The target was an addiction module antidote-like protein from Enterobacteriaceae, and the sequence used may represent a single domain of it. The binding site lay across helices and adjoining loops, combining a largely nonpolar surface with several acidic side chains. The binder was a nanobody (VHH).

Target sequence: MIGRMKNPPHPGGLIAETLEESGMSIRELAKRLDVAPSTLARLVNEQSAISAEMAIRLAAVIGGAPHLWLGMQMDYDIARAEKVVDISHLAPIDQQDTTESPAHH

Starting binder sequence: EVQLVESGGGLVQPGGSLRLSCAASGRTSSIKAMAWYRQAPGKGRELVAGILSGGYTRYADSVKGRFTISRDNAKNTLYLQMNSLRPEDTAVYYCAAKSSLWGLDGFSDPDVYAYWGQGTLVTVSS

Predicted starting complex, target first:
Amino acid sequence: MIGRMKNPPHPGGLIAETLEESGMSIRELAKRLDVAPSTLARLVNEQSAISAEMAIRLAAVIGGAPHLWLGMQMDYDIARAEKVVDISHLAPIDQQDTTESPAHH
Amino acid sequence: EVQLVESGGGLVQPGGSLRLSCAASGRTSSIKAMAWYRQAPGKGRELVAGILSGGYTRYADSVKGRFTISRDNAKNTLYLQMNSLRPEDTAVYYCAAKSSLWGLDGFSDPDVYAYWGQGTLVTVSS
Repeated sequence: MIGRMKNPPHPGGLIAETLEESGMSIRELAKRLDVAPSTLARLVNEQSAISAEMAIRLAAVIGGAPHLWLGMQMDYDIARAEKVVDISHLAPIDQQDTTESPAHH
Repeated sequence: EVQLVESGGGLVQPGGSLRLSCAASGRTSSIKAMAWYRQAPGKGRELVAGILSGGYTRYADSVKGRFTISRDNAKNTLYLQMNSLRPEDTAVYYCAAKSSLWGLDGFSDPDVYAYWGQGTLVTVSS
């Protein structure tokens, strides 16, 4: 929690920057990525998540690394989930048993 | 073609705060990643925090929760807000920038950055 972004951007924003800077259309980049244009459009519009396969394709075509793309997606997903998932009723499993003492018996 | 100038270093007491700035000039619209590195005496250069052009950030474990990296795109300036400073934070702090995603696997490899400032000294001492 500490040190993580409160509102991490969706990685689709970085793809949108690439399109704008290169002048490529969605269709042109989708062809280079070997994916359907609608698949890429959903990512750019922040309507879908980057899969491991897409992370590999993005790294090969526009740069970075699969772990960079997936890391951005993971942080985005966790931040969104933390806003709606209620854990106030959950308790940790006791993973550190109190050292058993033979003192009274 | 990108120039970086750090400022804001100085002497500060443990527990204090300091804000570093890195003014970028030149072809700044091409910058895809920026980072703060630091080098303590007798040590190698290590990552403090990094930021992508889209705003994604990462932090070294040693500074998580205490330091905040940010960028003002209108001013082309990278910031590092340092809180709860400790003696081990004493170092020369460097700003680095990279104009492409190629070679960037994470922020931690200083050799992938093409542009560097000259550094600003931060001393944390009572």

Residues were numbered sequentially along each chain, not by an antibody scheme. On the target, the helical part of the site included Leu14, Glu17, Glu21, Ala59 to Ile62, Leu68, Met72 and Asp75, while loops supplied Pro9 and Gly63 to Ala65. All structures and effects on binding were computational predictions rather than measurements. Each mutant was made from the running best, initially the starting design, and its mutations were carried forward only where stated.

## Mutant 1: S53E and Y56H

In binder CDR2, Ser53 hydrogen-bonded to target Glu17, while Tyr56 lay against target Pro9, Gly71, Met72 and Asp75 and hydrogen-bonded to the last. With S53E and Y56H, affinity for the target was predicted to decrease sharply. The mutant could not be placed reliably on the target. Glutamate may have been repelled by Glu17, and histidine offered less nonpolar surface than tyrosine, but the effects were not separated.

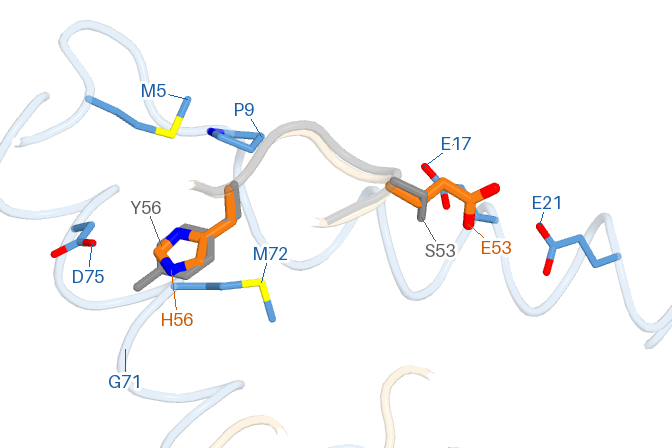
S53E and Y56H overlaid on the earlier pose, with old side chains in gray, new ones in orange and target residues, including Glu17, Met72 and Asp75, in blue. These views use one predicted model apiece and draw its polar contacts as dashes; the description keeps to bonds found in a majority of the models.

## Mutant 2: L52G

Leu52, in binder CDR2, rested against target Leu68 and Met72. L52G was expected to lower affinity greatly, and no dependable binding geometry emerged. Removing the side chain probably left a gap over these hydrophobic helix residues, and glycine may also have loosened the binder's backbone.

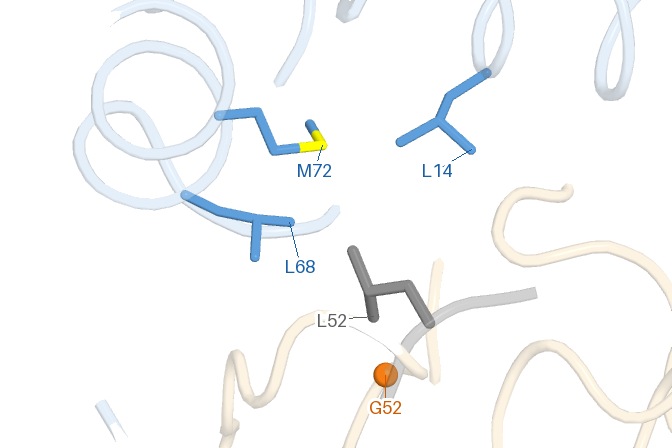
L52G beside target Leu14, Leu68 and Met72.

## Mutant 3: L101T

Leu101, in binder CDR3, contacted target Leu14 and Gly63 and formed a main-chain hydrogen bond with the backbone of Gly64. The L101T mutant's predicted engagement with the target faded markedly, and its orientation was uncertain. Threonine is shorter, more polar and branched close to the backbone, so it may have both missed Leu14 and disturbed the main-chain pairing.

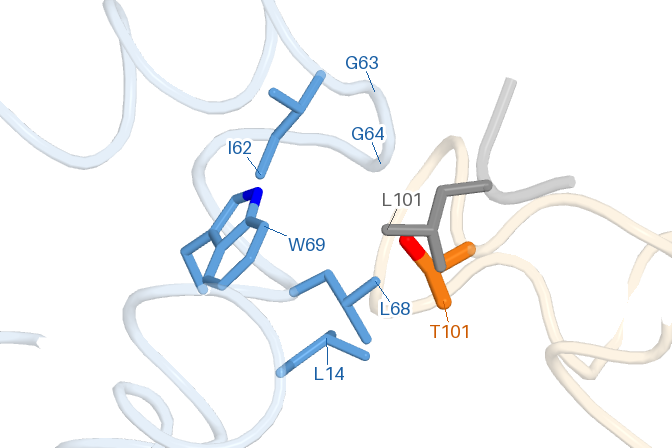
L101T overlaid on the earlier pose, near target Leu14, Gly63, Gly64 and Trp69.

## Mutant 4: L52R

Arginine replaced binder Leu52, the partner of target Leu68 and Met72. L52R was predicted to make the nanobody a far looser binder than the running best. No trustworthy complex was obtained. Although the site carried acidic residues, this position faced a nonpolar patch, where burying a long, charged side chain was probably costly.

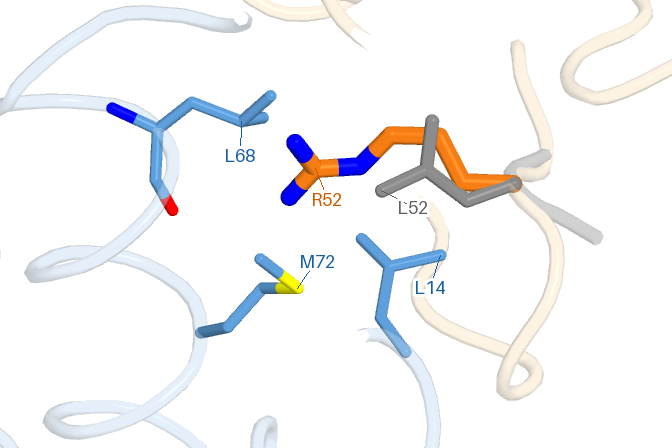
L52R superimposed on the earlier pose, with target Leu14, Leu68 and Met72.

## Mutant 5: W102I and D105S

In binder CDR3, Trp102 covered target Val61, Ile62 and Gly63, and Asp105 leaned on target Ala65. Carrying W102I and D105S, the binder was predicted to bind worse than the running best. Ile102 only grazed Ile62 and Gly63, Ser105 made faint contact with target Ala65 and Leu68, and binder Gly54 lost its backbone hydrogen bond to target Glu17. The smaller side chains apparently covered this surface less well, though neither could be blamed alone.

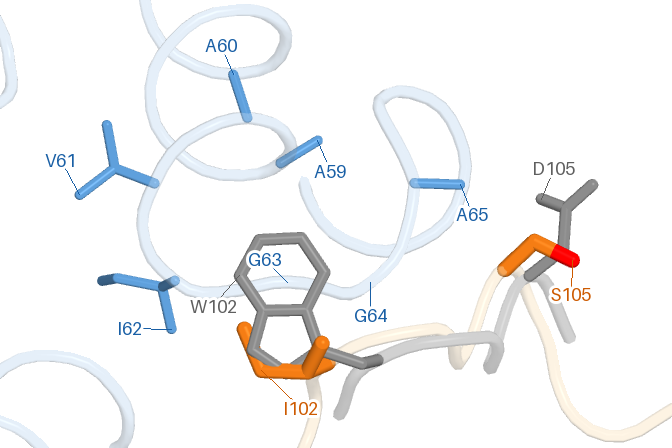
W102I and D105S against target Ala59 to Ala65.

## Mutant 6: S29N

Ser29, in binder CDR1, made only glancing contact with target Glu21. With S29N, affinity was predicted to stay about the same. Asn29 formed no persistent contact with the target, suggesting a peripheral position where one small polar residue could stand in for another.

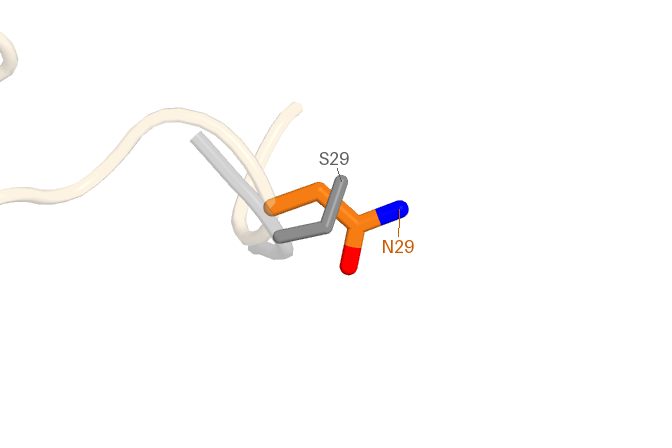
S29N, with no target residue near enough to be drawn.

## Mutant 7: S53R

Binder Ser53 was a hydrogen-bond partner of target Glu17. S53R was expected to leave affinity essentially intact. Arg53 formed salt bridges with target Glu17 and Glu21, but Glu17 lost its salt bridge to binder Lys32 and its hydrogen bond to the backbone of binder Gly54. Arginine suited the acidic surroundings, yet seemingly replaced existing interactions instead of adding to them.

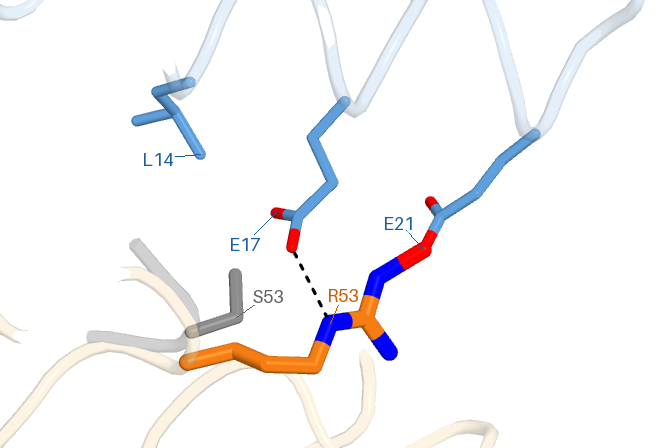
S53R with target Leu14, Glu17 and Glu21.

## Mutant 8: Y59S and D111S

Tyr59, in binder CDR2, lay against target Gly3, whereas Asp111 in CDR3 had no lasting target contact. With Y59S and D111S, predicted engagement with the target intensified, and this mutant became the running best. Neither serine contacted the target consistently, so the contacts did not explain the gain. Removing a negative charge might have eased the approach to an acidic site, but neither mutation was examined alone.

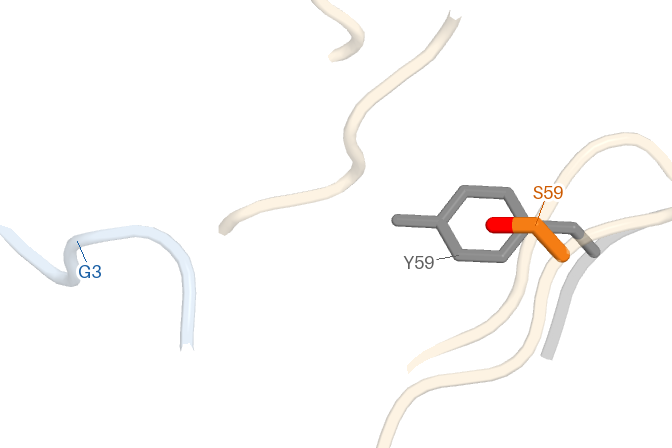
Y59S beside target Gly3.

## Mutant 9: W102L

In the new running best, binder Trp102 spanned target Ala60, Val61, Ile62 and Gly63. W102L was predicted to yield a looser binder. Leu102 merely brushed target Ile62, Gly63 and Gly64, and binder Leu104 lost its packing against target Leu68. Hydrophobicity alone appeared insufficient: the broad indole ring probably covered the helix end and helped to seat the neighbouring part of CDR3.

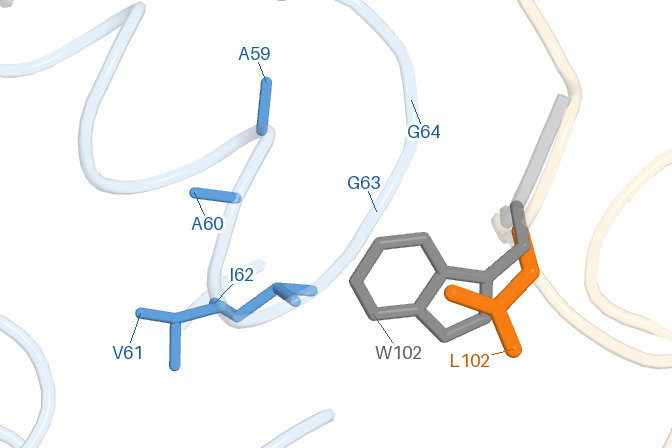
W102L against target Ala59 to Gly64.

## Mutant 10: L52Y

Binder Leu52, still seated on target Leu68 and Met72, was changed to tyrosine. Carrying L52Y, the binder was expected to bind far worse than the running best. Its position on the target could not be established. A rigid, hydroxyl-bearing ring may have been too bulky here, which together with the glycine and arginine results suggested a space closely matched to leucine.

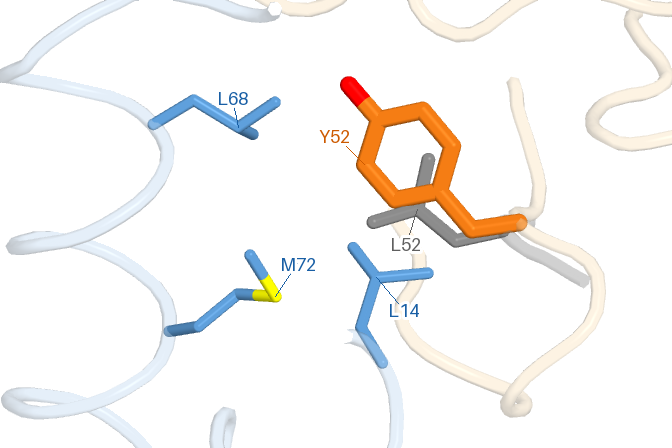
L52Y near target Leu14, Leu68 and Met72.

## Mutant 11: L52I and W102I

Binder Leu52 contacted target Leu68 and Met72, and binder Trp102 covered target Ala60 to Gly63. With L52I and W102I, affinity was predicted to decrease. Ile52 retained only Met72, Ile102 skimmed target Ile62 to Gly64, and binder Lys32 and Ser53 lost their bonds to target Glu17. Isoleucine apparently reproduced neither the shape of leucine nor the breadth of tryptophan, although each mutation's share remained unresolved.

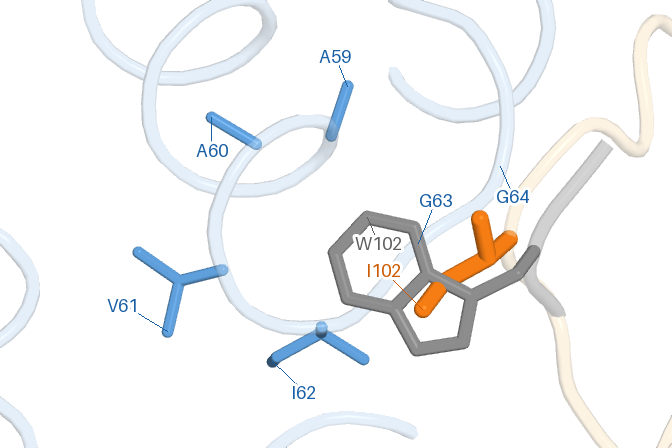
W102I beside target Ala59 to Gly64.

## Mutant 12: K32L

Lys32, in binder CDR1, formed salt bridges with target Glu17 and Glu21. K32L was expected to lower affinity for the target. Leu32 only just reached target Thr18 and Glu21, while binder Leu101 gained packing against target Trp69. That addition apparently did not make up for the loss of a positive charge opposite the acidic helix face.

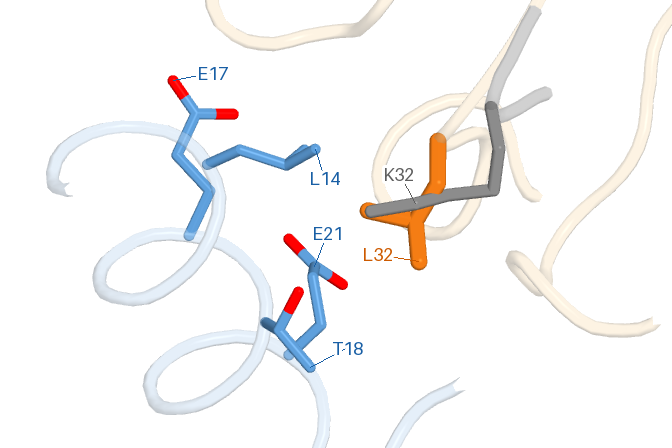
K32L with target Leu14, Glu17, Thr18 and Glu21.

## Mutant 13: G54T and Y56V

In the running best, binder Gly54 lightly touched target Pro9 and Glu17. Binder Tyr56 lay on target Pro9, Gly71, Met72 and Asp75, with a hydrogen bond to Asp75. With G54T and Y56V, predicted engagement faded severely, leaving no reliable model of the complex. Valine probably could not span the surface covered by the ring, and threonine may have crowded the loop, but either could have dominated.

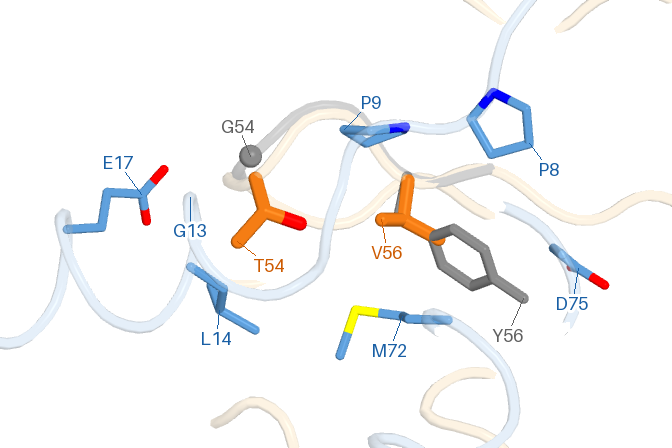
G54T and Y56V overlaid on the earlier pose, near target Pro9, Leu14, Glu17, Met72 and Asp75.

## Mutant 14: G55Y and Y56N

Gly55, in binder CDR2, grazed target Met5 and Pro9, and the adjacent Tyr56 covered target Pro9, Gly71, Met72 and Asp75. G55Y and Y56N together were predicted to make a much looser binder. No well-defined complex emerged. Small, polar asparagine was probably a poor substitute for the ring, and a tyrosine one position earlier did not compensate. Loss of the flexible glycine may itself have contributed.

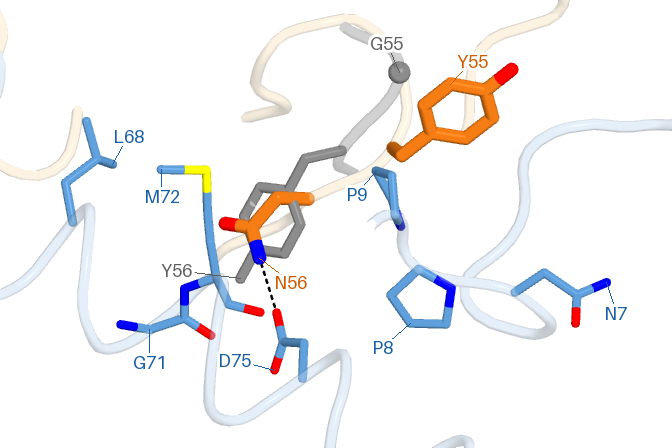
G55Y and Y56N with target residues including Pro9, Gly71, Met72 and Asp75.

## Mutant 15: R58D

Arg58, in binder CDR2, made marginal contact with target Asp75. Carrying R58D, the binder was predicted to bind much like the running best. Asp58 had no sustained target contact, and binder Tyr56 lost both its packing against target Pro9 and its hydrogen bond to Asp75. Tolerance of this charge reversal suggested that neither the arginine nor those tyrosine contacts contributed much in this background.

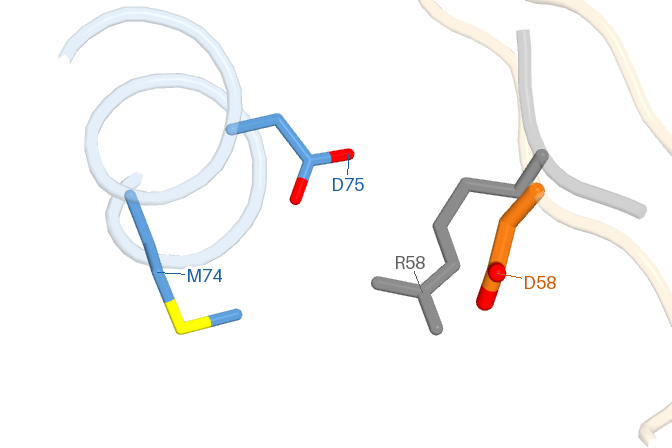
R58D near target Met74 and Asp75.

## Mutant 16: L52S

Serine was substituted for binder Leu52, which adjoined target Leu68 and Met72. L52S was expected to lower affinity substantially, and the binding geometry was left undetermined. A short polar side chain probably could neither fill the space nor shield the nonpolar patch from water, in keeping with a preference for a medium-sized aliphatic residue.

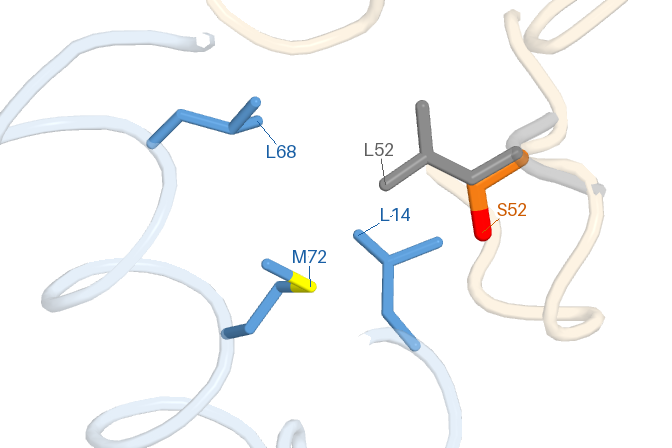
L52S superimposed on the earlier pose, beside target Leu14, Leu68 and Met72.

## Mutant 17: W102Y

Binder Trp102 extended over target Ala60 to Gly63. The W102Y mutant's engagement with the target was predicted to fade. Tyr102 remained against Ile62 and Gly63 and hydrogen-bonded to the backbone of target Val61, but no longer packed against Ala60. As with the aliphatic replacements, reduced coverage was the likely cause, and the new polar bond did not appear to offset it.

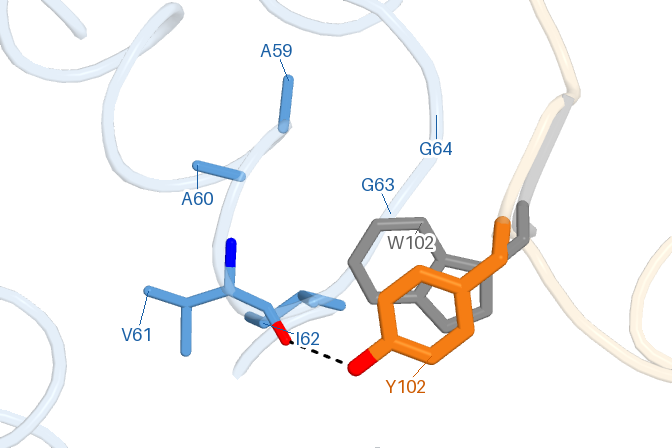
W102Y against target Ala59 to Gly64.

## Mutant 18: G54S

Binder Gly54, in CDR2, was in slight contact with target Pro9 and Glu17. G54S was predicted to make a tighter binder, and it joined Y59S and D111S in the running best. Ser54 packed against target Leu14. Its small side chain probably filled space that glycine had left empty. The earlier threonine at this position had been paired with Y56V, so the limit on size remained unknown.

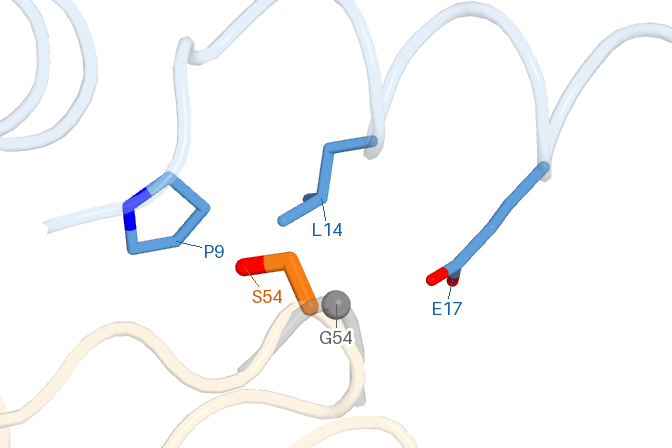
G54S with target Pro9, Leu14 and Glu17.

## Mutant 19: Y56F

Binder Tyr56 now rested on target Pro9, Met72 and Asp75 and hydrogen-bonded to Asp75. Carrying Y56F, the binder was predicted to bind better than the running best, and the mutation was kept. Phe56 lay against target Leu68, Gly71, Met72 and Asp75. Binder Arg58 gained a salt bridge with Asp75, while binder Thr57 lost its packing against target Met5. Removing the hydroxyl may have let the ring settle along the nonpolar helix face and freed Asp75 to pair with the arginine.

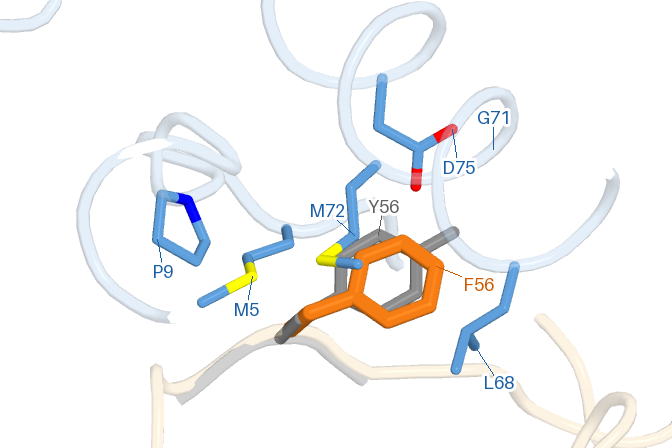
Y56F among target Met5, Pro9, Leu68, Gly71, Met72 and Asp75.

## Final design and target preferences

Mutant 19 was the best design of the series. It carried G54S, Y56F, Y59S and D111S and was predicted to bind far better than the starting design.

Final binder sequence: EVQLVESGGGLVQPGGSLRLSCAASGRTSSIKAMAWYRQAPGKGRELVAGILSSGFTRSADSVKGRFTISRDNAKNTLYLQMNSLRPEDTAVYYCAAKSSLWGLDGFSDPSVYAYWGQGTLVTVSS

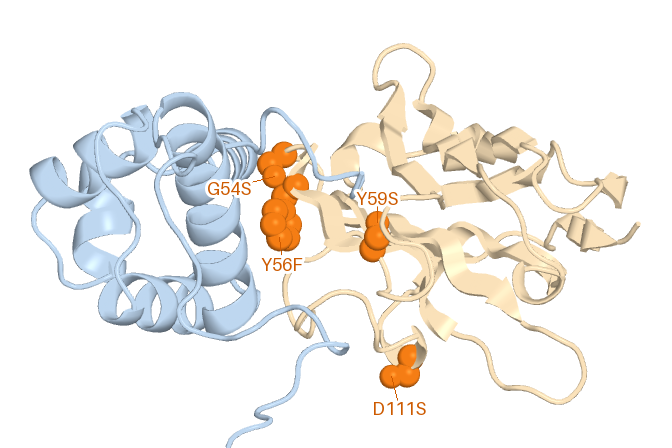
The whole final complex, with the target in pale blue, the binder in pale orange and the side chains that differ from the start as orange spheres.

The predictions favored a closely fitted hydrophobic centre built from binder positions 52, 56, 101 and 102. Leucine was preferred at 52, against target Leu68 and Met72, with phenylalanine at 56 along the same helix. Leucine at 101 combined packing against target Leu14 with a backbone bond to Gly64, and tryptophan at 102 covered target Ala60 to Gly63. Binder Leu104 and Asp105 added contacts with target Leu68 and Ala65, respectively, but were not varied alone.

Around this centre, the predictions favored a positive charge at binder position 32 facing target Glu17 and Glu21, a hydrogen-bond donor such as serine or arginine at 53, and serine over glycine at 54. Binder Arg58 paired with target Asp75 once Phe56 was present. The serines at binder positions 59 and 111 were supported only as a pair.

The predictions disfavored very small, polar, charged or aromatic replacements at binder position 52, threonine at 101, smaller side chains at 102 and loss of the charge at 32. Histidine, valine and asparagine at 56 also fared poorly, although each was accompanied by another mutation. Overall, preserving nonpolar coverage was favored over adding a polar bond at the expense of existing contacts.